Client: The target is a bacterial plasmid stabilization system protein: MKITYTPQAIEDLQRLREFIEIKNPAAAKQIAQQLLMAINRLKTFPQIGLPVREAPTSEYLRDLFINKYTIRYLLKDNNIYILRLWHDKEDRK

The starting antibody Fv, numbered sequentially along each chain, is: VH: EVQLQESGTELVKPGASVKISCKASGYTFTNSNMHWVKQRPEQGLEWIGYIHPGRSYVKYNEKFKVKATLTADQSSSTAYMQLNSLTSEDSAVYFCKRDGFWDYDKDYWGQGTTLTVSS VL: DIELTQSPSSLSASLGGKVTITCKASQDIDKWLGWYQHKPGKGPRLLIHYASTLQPGIPSRFRGSGSGRDYSFSISNLEGGDIATYYCLQDSATLTFGGGTKLEIK

Folding the sequences together gives this model.
Amino acid sequence: MKITYTPQAIEDLQRLREFIEIKNPAAAKQIAQQLLMAINRLKTFPQIGLPVREAPTSEYLRDLFINKYTIRYLLKDNNIYILRLWHDKEDRK
Amino acid sequence: EVQLQESGTELVKPGASVKISCKASGYTFTNSNMHWVKQRPEQGLEWIGYIHPGRSYVKYNEKFKVKATLTADQSSSTAYMQLNSLTSEDSAVYFCKRDGFWDYDKDYWGQGTTLTVSS
Amino acid sequence: DIELTQSPSSLSASLGGKVTITCKASQDIDKWLGWYQHKPGKGPRLLIHYASTLQPGIPSRFRGSGSGRDYSFSISNLEGGDIATYYCLQDSATLTFGGGTKLEIK
């Protein structure tokens, strides 16, 4: 399956990277590797994330939880669209 | 440090129910799936299901969908598995396992709960 | 559902020797496979993840390899402490275990 990042997801990744690197550069590298590995796993296991109950298309919209981070992605037509990424402290609700 | 503390050994009669607990500490309980695994010497390891405590989402192995009920209490950081209508086939060691497939430093198991079902 | 066929079911080997265990998946799992050591009275211990990556603190005499559907695990310079049952595990949205390999040291 193909993975596509939305512009919002790219901005989210840049924001998270900058925030973590300022506070703990070593942890930033480890977390980046974990996030990338988790996203790459979606190619093989696209349904590993949990359905998002608040979405009208909840069976297509999923959240993958990695440590204190959430990746929201859309699974449609054998494609994976990475929509948003955030840290628990950011309160994306 | 992450710890998963299971309830102790259980001796129960056929037909009864039992509720096994797994208390988690050292991580954010609501953000990870908690798996349950059955071990019998001749059958190896069998996956029962998982619960995501933060979303109250449960997924079962179809083999165990009627036998097992998975719940969690966020306030005590404790996952539970209830086993119903016990038979000798349910005598086993049961493990809780934190989801750790992407975080290799965080793949943790409970110590196991031995359940003996005897008449 | 993914099935894992683990071979052999039991092994007997000498101290200082080498053993190899195989695990075949029913479909391509792209290295998303781990190797576990299990001793009675303890929870399983993860040795290797992503087919070949050693967990921190695991000696390099433990080795994993493979891709696609075919995976192998080896222990070199066997020690008495290696007596255990070894499992391959595929961890997706669900867990799939190989049948296990009981290792004895003679």

Consultant: All structures and binding effects discussed here are computed, not measured.

Client: What does light-chain Asp28→Thr do? This CDR-L1 aspartate only grazes target Thr44.

Consultant: The substitution is computed to be neutral, so the parent sequence stays. Threonine grazes the same residue, and heavy-chain Phe101 picks up target Leu64. The charge at this peripheral position seems dispensable.

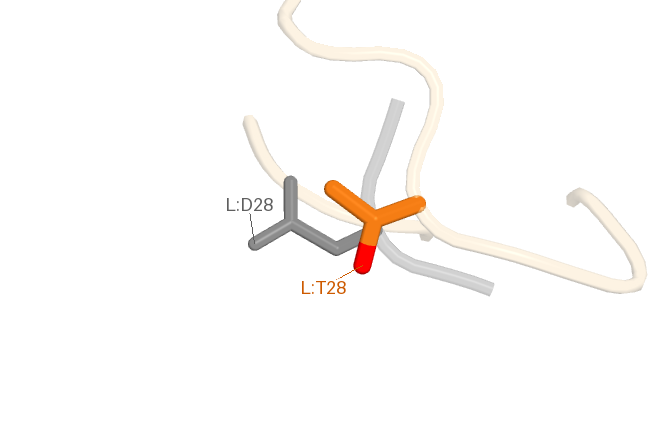
Light-chain Asp28→Thr, with the old side chain gray and the new orange; target residues, blue in close-ups, are too distant to appear. In every panel, a dashed line is a polar contact in that particular model; the description keeps to bonds found in a majority of the models.

Client: And heavy-chain Arg55→Leu? In CDR-H2, the arginine lies against target Leu50, Asp63 and Phe65, forming a salt bridge with Asp63 despite nearby target Arg72.

Consultant: That is computed to be unfavorable. The design has no reliable pose, so its contacts are unknown, but leucine cannot form a salt bridge, which may explain the result.

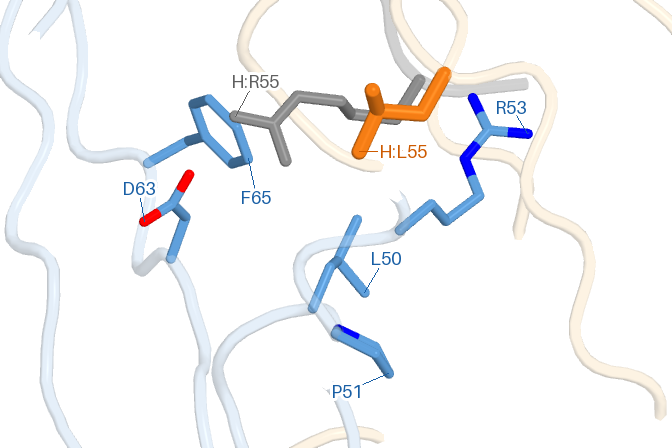
Heavy-chain Arg55→Leu beside target Leu50, Pro51, Arg53, Asp63 and Phe65.

Client: Heavy-chain Asp103 in CDR-H3 just brushes target Gln34. How does Asp103→Pro fare?

Consultant: Its computed effect is neutral. Proline rests against target Met37, a reasonable nonpolar pairing, but the added contact brings no evident advantage and the parent sequence stands.

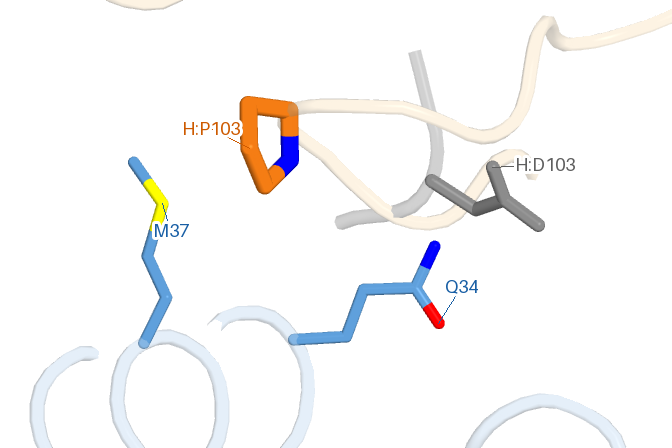
Heavy-chain Asp103→Pro near target Gln34 and Met37, with the old binder overlaid on the new pose.

Client: What about light-chain Asp28→His, at the position that skims target Thr44?

Consultant: This too is computed to be neutral. Histidine makes no lasting target contact. With aspartate, threonine and histidine performing alike, the position probably contributes little.

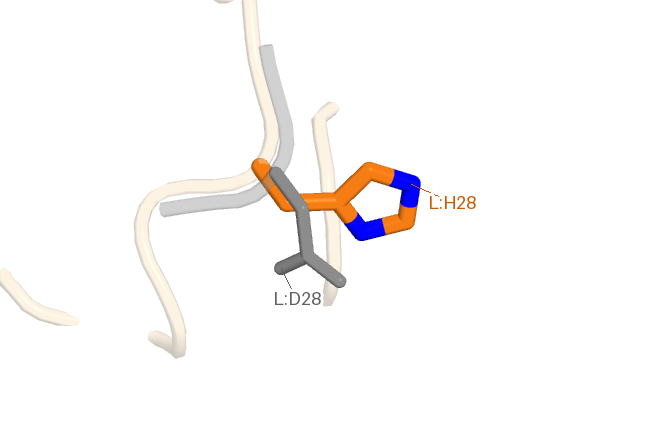
Light-chain Asp28→His, with no target residue near enough to show.

Client: Consider heavy-chain Arg55→Lys/Phe101→Val. Arg55 pairs with target Asp63, while Phe101 in CDR-H3 lies against target Arg41 and Ile48.

Consultant: Together they are computed to be unfavorable. Lysine keeps target Leu50 and Phe65 but misses the salt bridge despite its positive charge. The smaller valine keeps target Arg41 but loses Ile48. Heavy-chain Tyr50 gains a contact with target Leu50, apparently without compensating. Either substitution, or both, could be responsible.

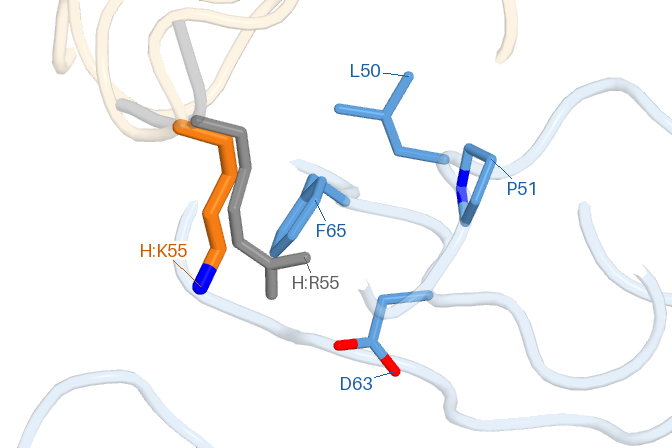
Heavy-chain Arg55→Lys with target Leu50, Pro51, Asp63 and Phe65.

Client: Light-chain Ser92 in CDR-L3 sits against target Phe45. What happens with Ser92→Phe?

Consultant: It is computed to be strongly unfavorable, and no dependable pose emerges. Aromatic rings often pair well, but light-chain Ile2, Ile29, Trp32 and Gln90 already surround target Phe45, so there may be no room for another ring.

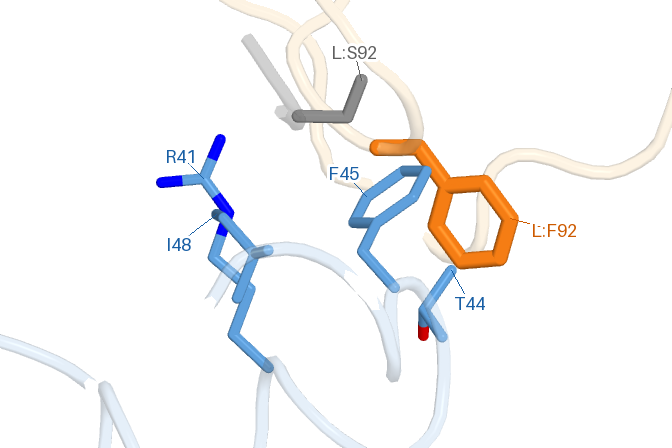
Light-chain Ser92→Phe, overlaid on the parent pose, with target Arg41, Thr44, Phe45 and Ile48.

Client: And heavy-chain Arg55→Val/Ser56→Thr? The arginine reaches target Asp63 and Phe65, and the serine only skirts target Arg53.

Consultant: The pair is computed to be strongly unfavorable, with a pose too uncertain to read. Valine cannot supply the salt bridge, and two adjacent beta-branched residues might strain CDR-H2, but their effects cannot be separated.

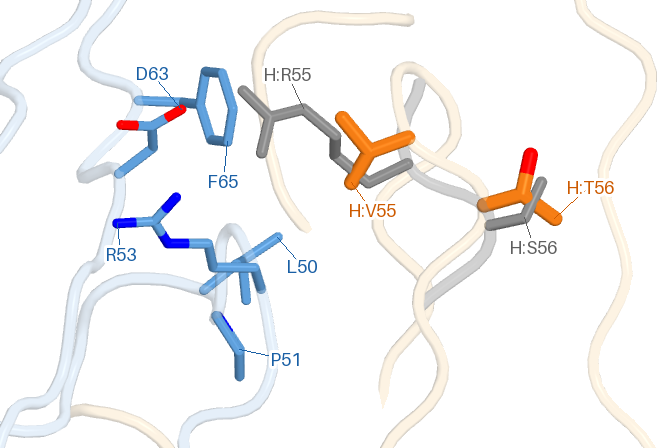
Heavy-chain Arg55→Val/Ser56→Thr near target Leu50, Pro51, Arg53, Asp63 and Phe65.

Client: How about heavy-chain Arg98→Asn/Phe101→Met? Arg98, at the base of CDR-H3, has no stable target contact, and Phe101 meets target Arg41 and Ile48.

Consultant: This design is computed to be favorable and becomes the parent sequence. Asn98 also stays clear of the target, while methionine keeps both of phenylalanine's partners. Heavy-chain Asn31 trades its hydrogen bond to target Asp88 for one to the backbone of target Asn67. Flexible methionine may fit better, or Asn98 may reshape the loop; neither can be credited alone.

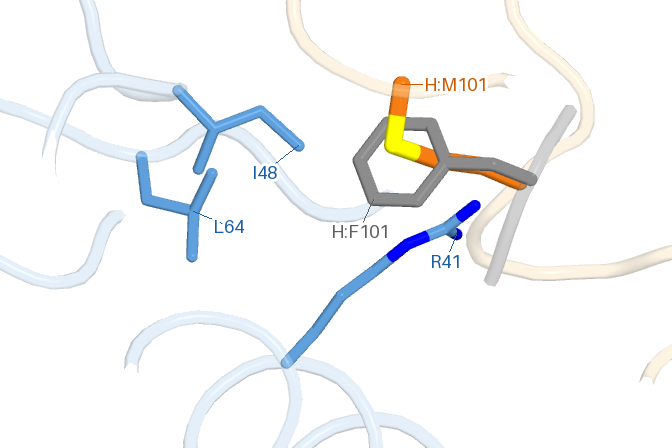
Heavy-chain Phe101→Met with target Arg41, Ile48 and Leu64.

Client: In this parent sequence, heavy-chain Trp102 in CDR-H3 contacts target Arg41 and Ile66. What does Trp102→Ile do?

Consultant: The computed effect is strongly unfavorable, and the pose becomes unreliable. Isoleucine is hydrophobic too, but it lacks the broad aromatic face that probably lets tryptophan lie along an arginine while reaching a second residue.

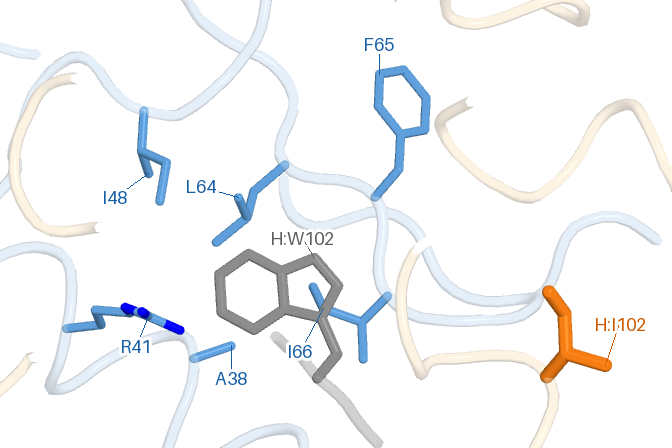
Heavy-chain Trp102→Ile, overlaid on the parent pose, with target Ala38, Arg41, Ile48, Leu64, Phe65 and Ile66.

Client: Light-chain Trp32 in CDR-L1 spans target Met37, Arg41, Thr44 and Phe45. What about Trp32→His?

Consultant: That substitution is computed to be strongly unfavorable. Histidine holds no consistent contact with the target. Its smaller, more polar ring presumably cannot cover the stretch of helix and adjoining loop that the indole does.

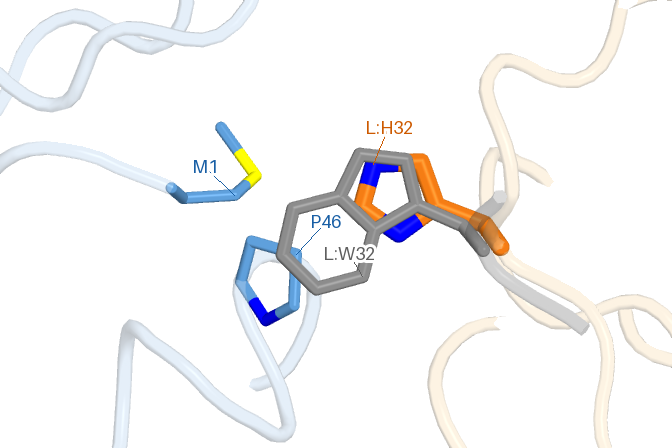
Light-chain Trp32→His with target Met1 and Pro46, the old binder overlaid on the new pose.

Client: Heavy-chain Asn33 in CDR-H1 is in marginal contact with target Leu50. How does Asn33→Leu fare?

Consultant: It is computed to be favorable and joins the parent sequence. Leucine still only grazes target Leu50, and heavy-chain Arg55 loses its contact there, so the contacts do not explain the gain. A nonpolar side chain may simply suit these surroundings better than an amide.

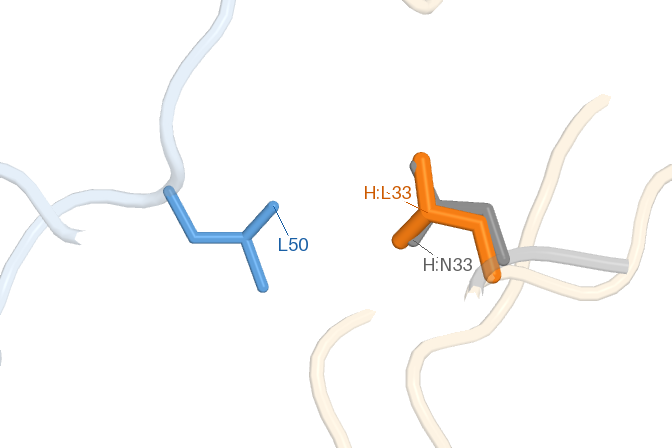
Heavy-chain Asn33→Leu beside target Leu50.

Client: And light-chain Ala93→Gly, where the CDR-L3 alanine rests on target Ile48?

Consultant: Removing that methyl group is computed to be favorable, and the parent sequence now carries it. Glycine scarcely reaches target Ile48, and heavy-chain Trp102 loses a contact with target Ala38, but light-chain Asp30 gains a hydrogen bond to target Thr44. Extra room or backbone freedom may let the light chain settle differently.

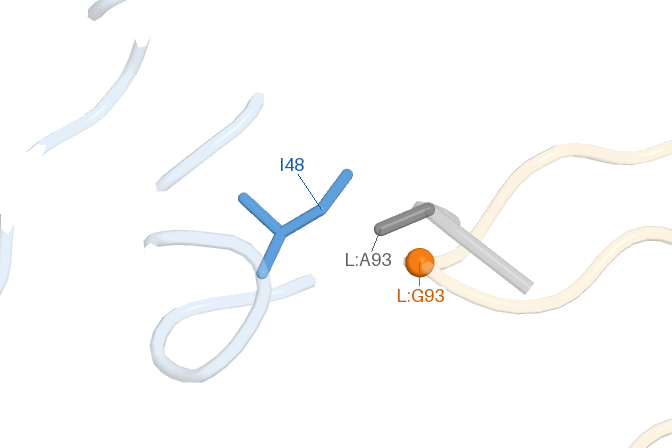
Light-chain Ala93→Gly beside target Ile48.

Client: What of heavy-chain Arg55→Ser? Here the arginine still bridges to target Asp63 and touches Phe65, close to Arg72.

Consultant: Serine is computed to be unfavorable. It loses both contacts and only brushes target Leu50 and Arg53. Removing a positive charge from beside target Arg72 apparently does not repay that loss. None of the replacements tried here shows the salt bridge, which suggests that arginine's reach and guanidinium group matter.

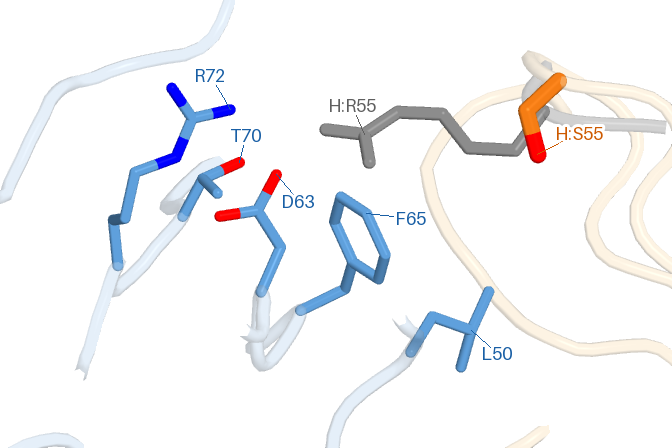
Heavy-chain Arg55→Ser with target Leu50, Asp63, Phe65, Thr70 and Arg72.

Client: How does light-chain Ser92→Ile compare, given serine's contact with target Phe45?

Consultant: It is computed to be unfavorable, although isoleucine keeps target Phe45 and adds Ile48. More hydrophobic contact need not mean a better fit. As with phenylalanine, the bulk may disturb the surrounding loops, or the serine hydroxyl may be missed.

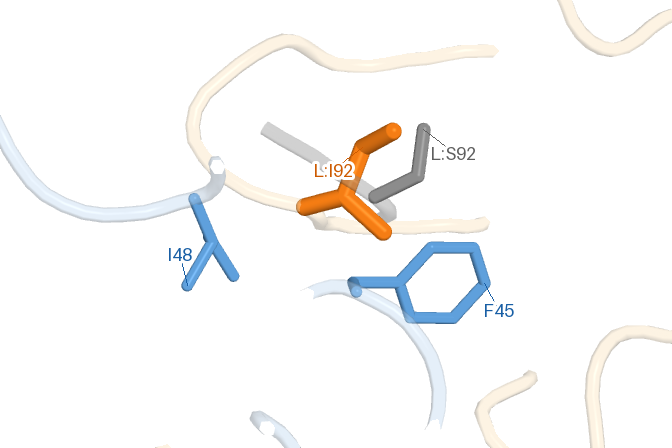
Light-chain Ser92→Ile with target Phe45 and Ile48.

Client: Heavy-chain Thr28 in CDR-H1 lightly touches target Lys68 and Asp88. What does Thr28→Gln do?

Consultant: The change is computed to be neutral and is not kept. The longer glutamine lies against target Lys68, but contact with a flexible lysine at the rim is probably worth little.

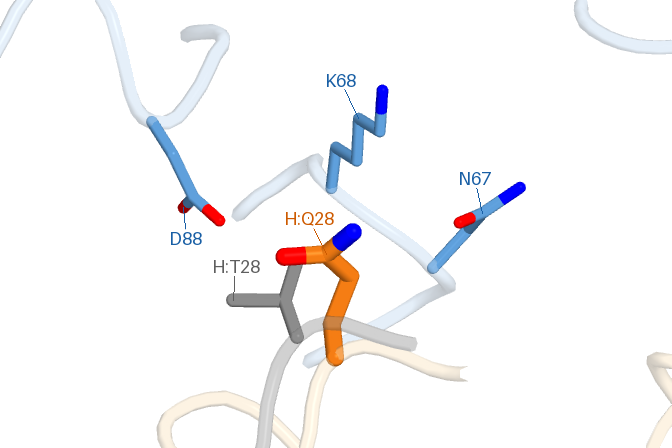
Heavy-chain Thr28→Gln near target Asn67, Lys68 and Asp88.

Client: And light-chain Asp30→His? This CDR-L1 aspartate both rests against and hydrogen-bonds to target Thr44.

Consultant: The computed result is neutral, leaving the parent sequence unchanged. Histidine keeps the contact without the hydrogen bond. That bond therefore seems optional, which cautions against crediting it for the predicted gain from light-chain Gly93.

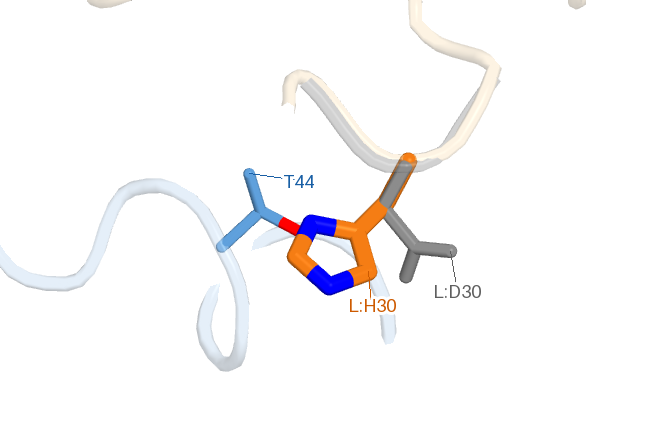
Light-chain Asp30→His beside target Thr44.

Client: What about heavy-chain Asp105→Asn, where the CDR-H3 aspartate just reaches target Asn67?

Consultant: This is computed to be neutral as well, and the aspartate stays. Asparagine has no persistent target contact, so neither the charge nor that faint touch appears important.

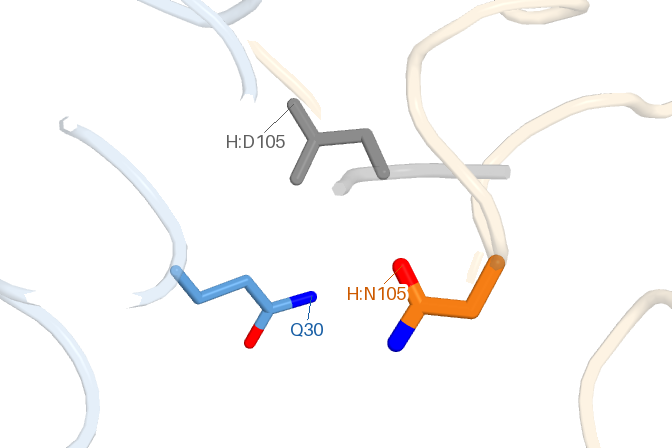
Heavy-chain Asp105→Asn near target Gln30, with the old binder overlaid on the new pose.

Client: How does heavy-chain Tyr104→Lys with light-chain Ser92→Lys fare? The CDR-H3 tyrosine lies on target Gln34, and the serine on target Phe45.

Consultant: The combination is computed to be unfavorable. Lys104 leaves target Gln34 and only grazes Gln30. Lys92 keeps target Phe45, while light-chain Asp30 no longer nestles against target Thr44. The lost aromatic contact, crowding at position 92, or added positive charge near target Arg41 could each contribute.

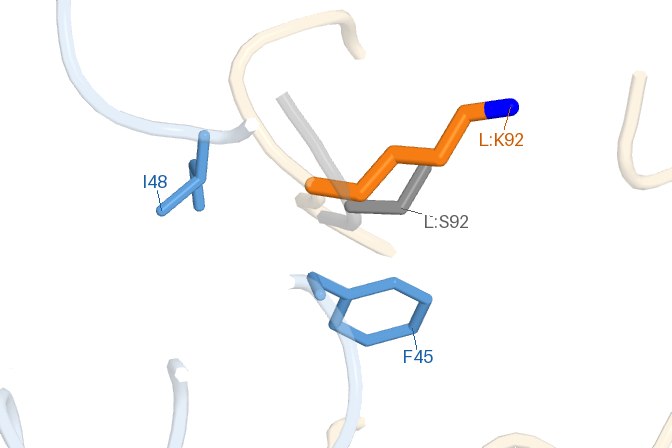
Light-chain Ser92→Lys with target Phe45 and Ile48.

Client: Which design is best overall?

Consultant: The one carrying heavy-chain Asn33→Leu/Arg98→Asn/Phe101→Met and light-chain Ala93→Gly. It is computed to be far more favorable than the start, with a confidently predicted interface.

Its sequence is: VH: EVQLQESGTELVKPGASVKISCKASGYTFTNSLMHWVKQRPEQGLEWIGYIHPGRSYVKYNEKFKVKATLTADQSSSTAYMQLNSLTSEDSAVYFCKNDGMWDYDKDYWGQGTTLTVSS VL: DIELTQSPSSLSASLGGKVTITCKASQDIDKWLGWYQHKPGKGPRLLIHYASTLQPGIPSRFRGSGSGRDYSFSISNLEGGDIATYYCLQDSGTLTFGGGTKLEIK

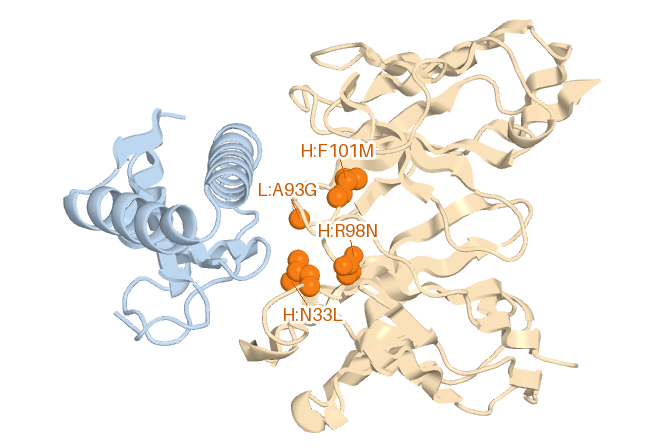
The final complex, with the target pale blue, the binder pale orange and side chains differing from the start as orange spheres.

Client: So what does this target want from a binder?

Consultant: The predictions favor large aromatic residues against the target helix bearing Met37 and Arg41. Light-chain Trp32 covers target Met37, Asn40, Arg41, Thr44 and Phe45, and hydrogen-bonds to Thr44. Heavy-chain Trp102 lies on target Arg41, which also forms a salt bridge with light-chain Asp91. Beside target Phe45, which light-chain Ile2 and Ile29 help enclose, small residues are favored at light-chain 92 and 93.

On the other side, the predictions favor heavy-chain Arg55 pairing with target Asp63. Heavy-chain Tyr50, His52 and Tyr57 supply rings around target Leu50, Pro51 and Phe65, though these go untested. Leucine is favored at heavy-chain 33, and Asn98 with Met101 as a pair, while light-chain 28 and 30 and heavy-chain 28, 103 and 105 tolerate the changes tried.

For predicted binding, avoid shrinking either of those tryptophans, replacing heavy-chain Arg55 or enlarging light-chain Ser92, and do not assume that an extra contact makes a better design.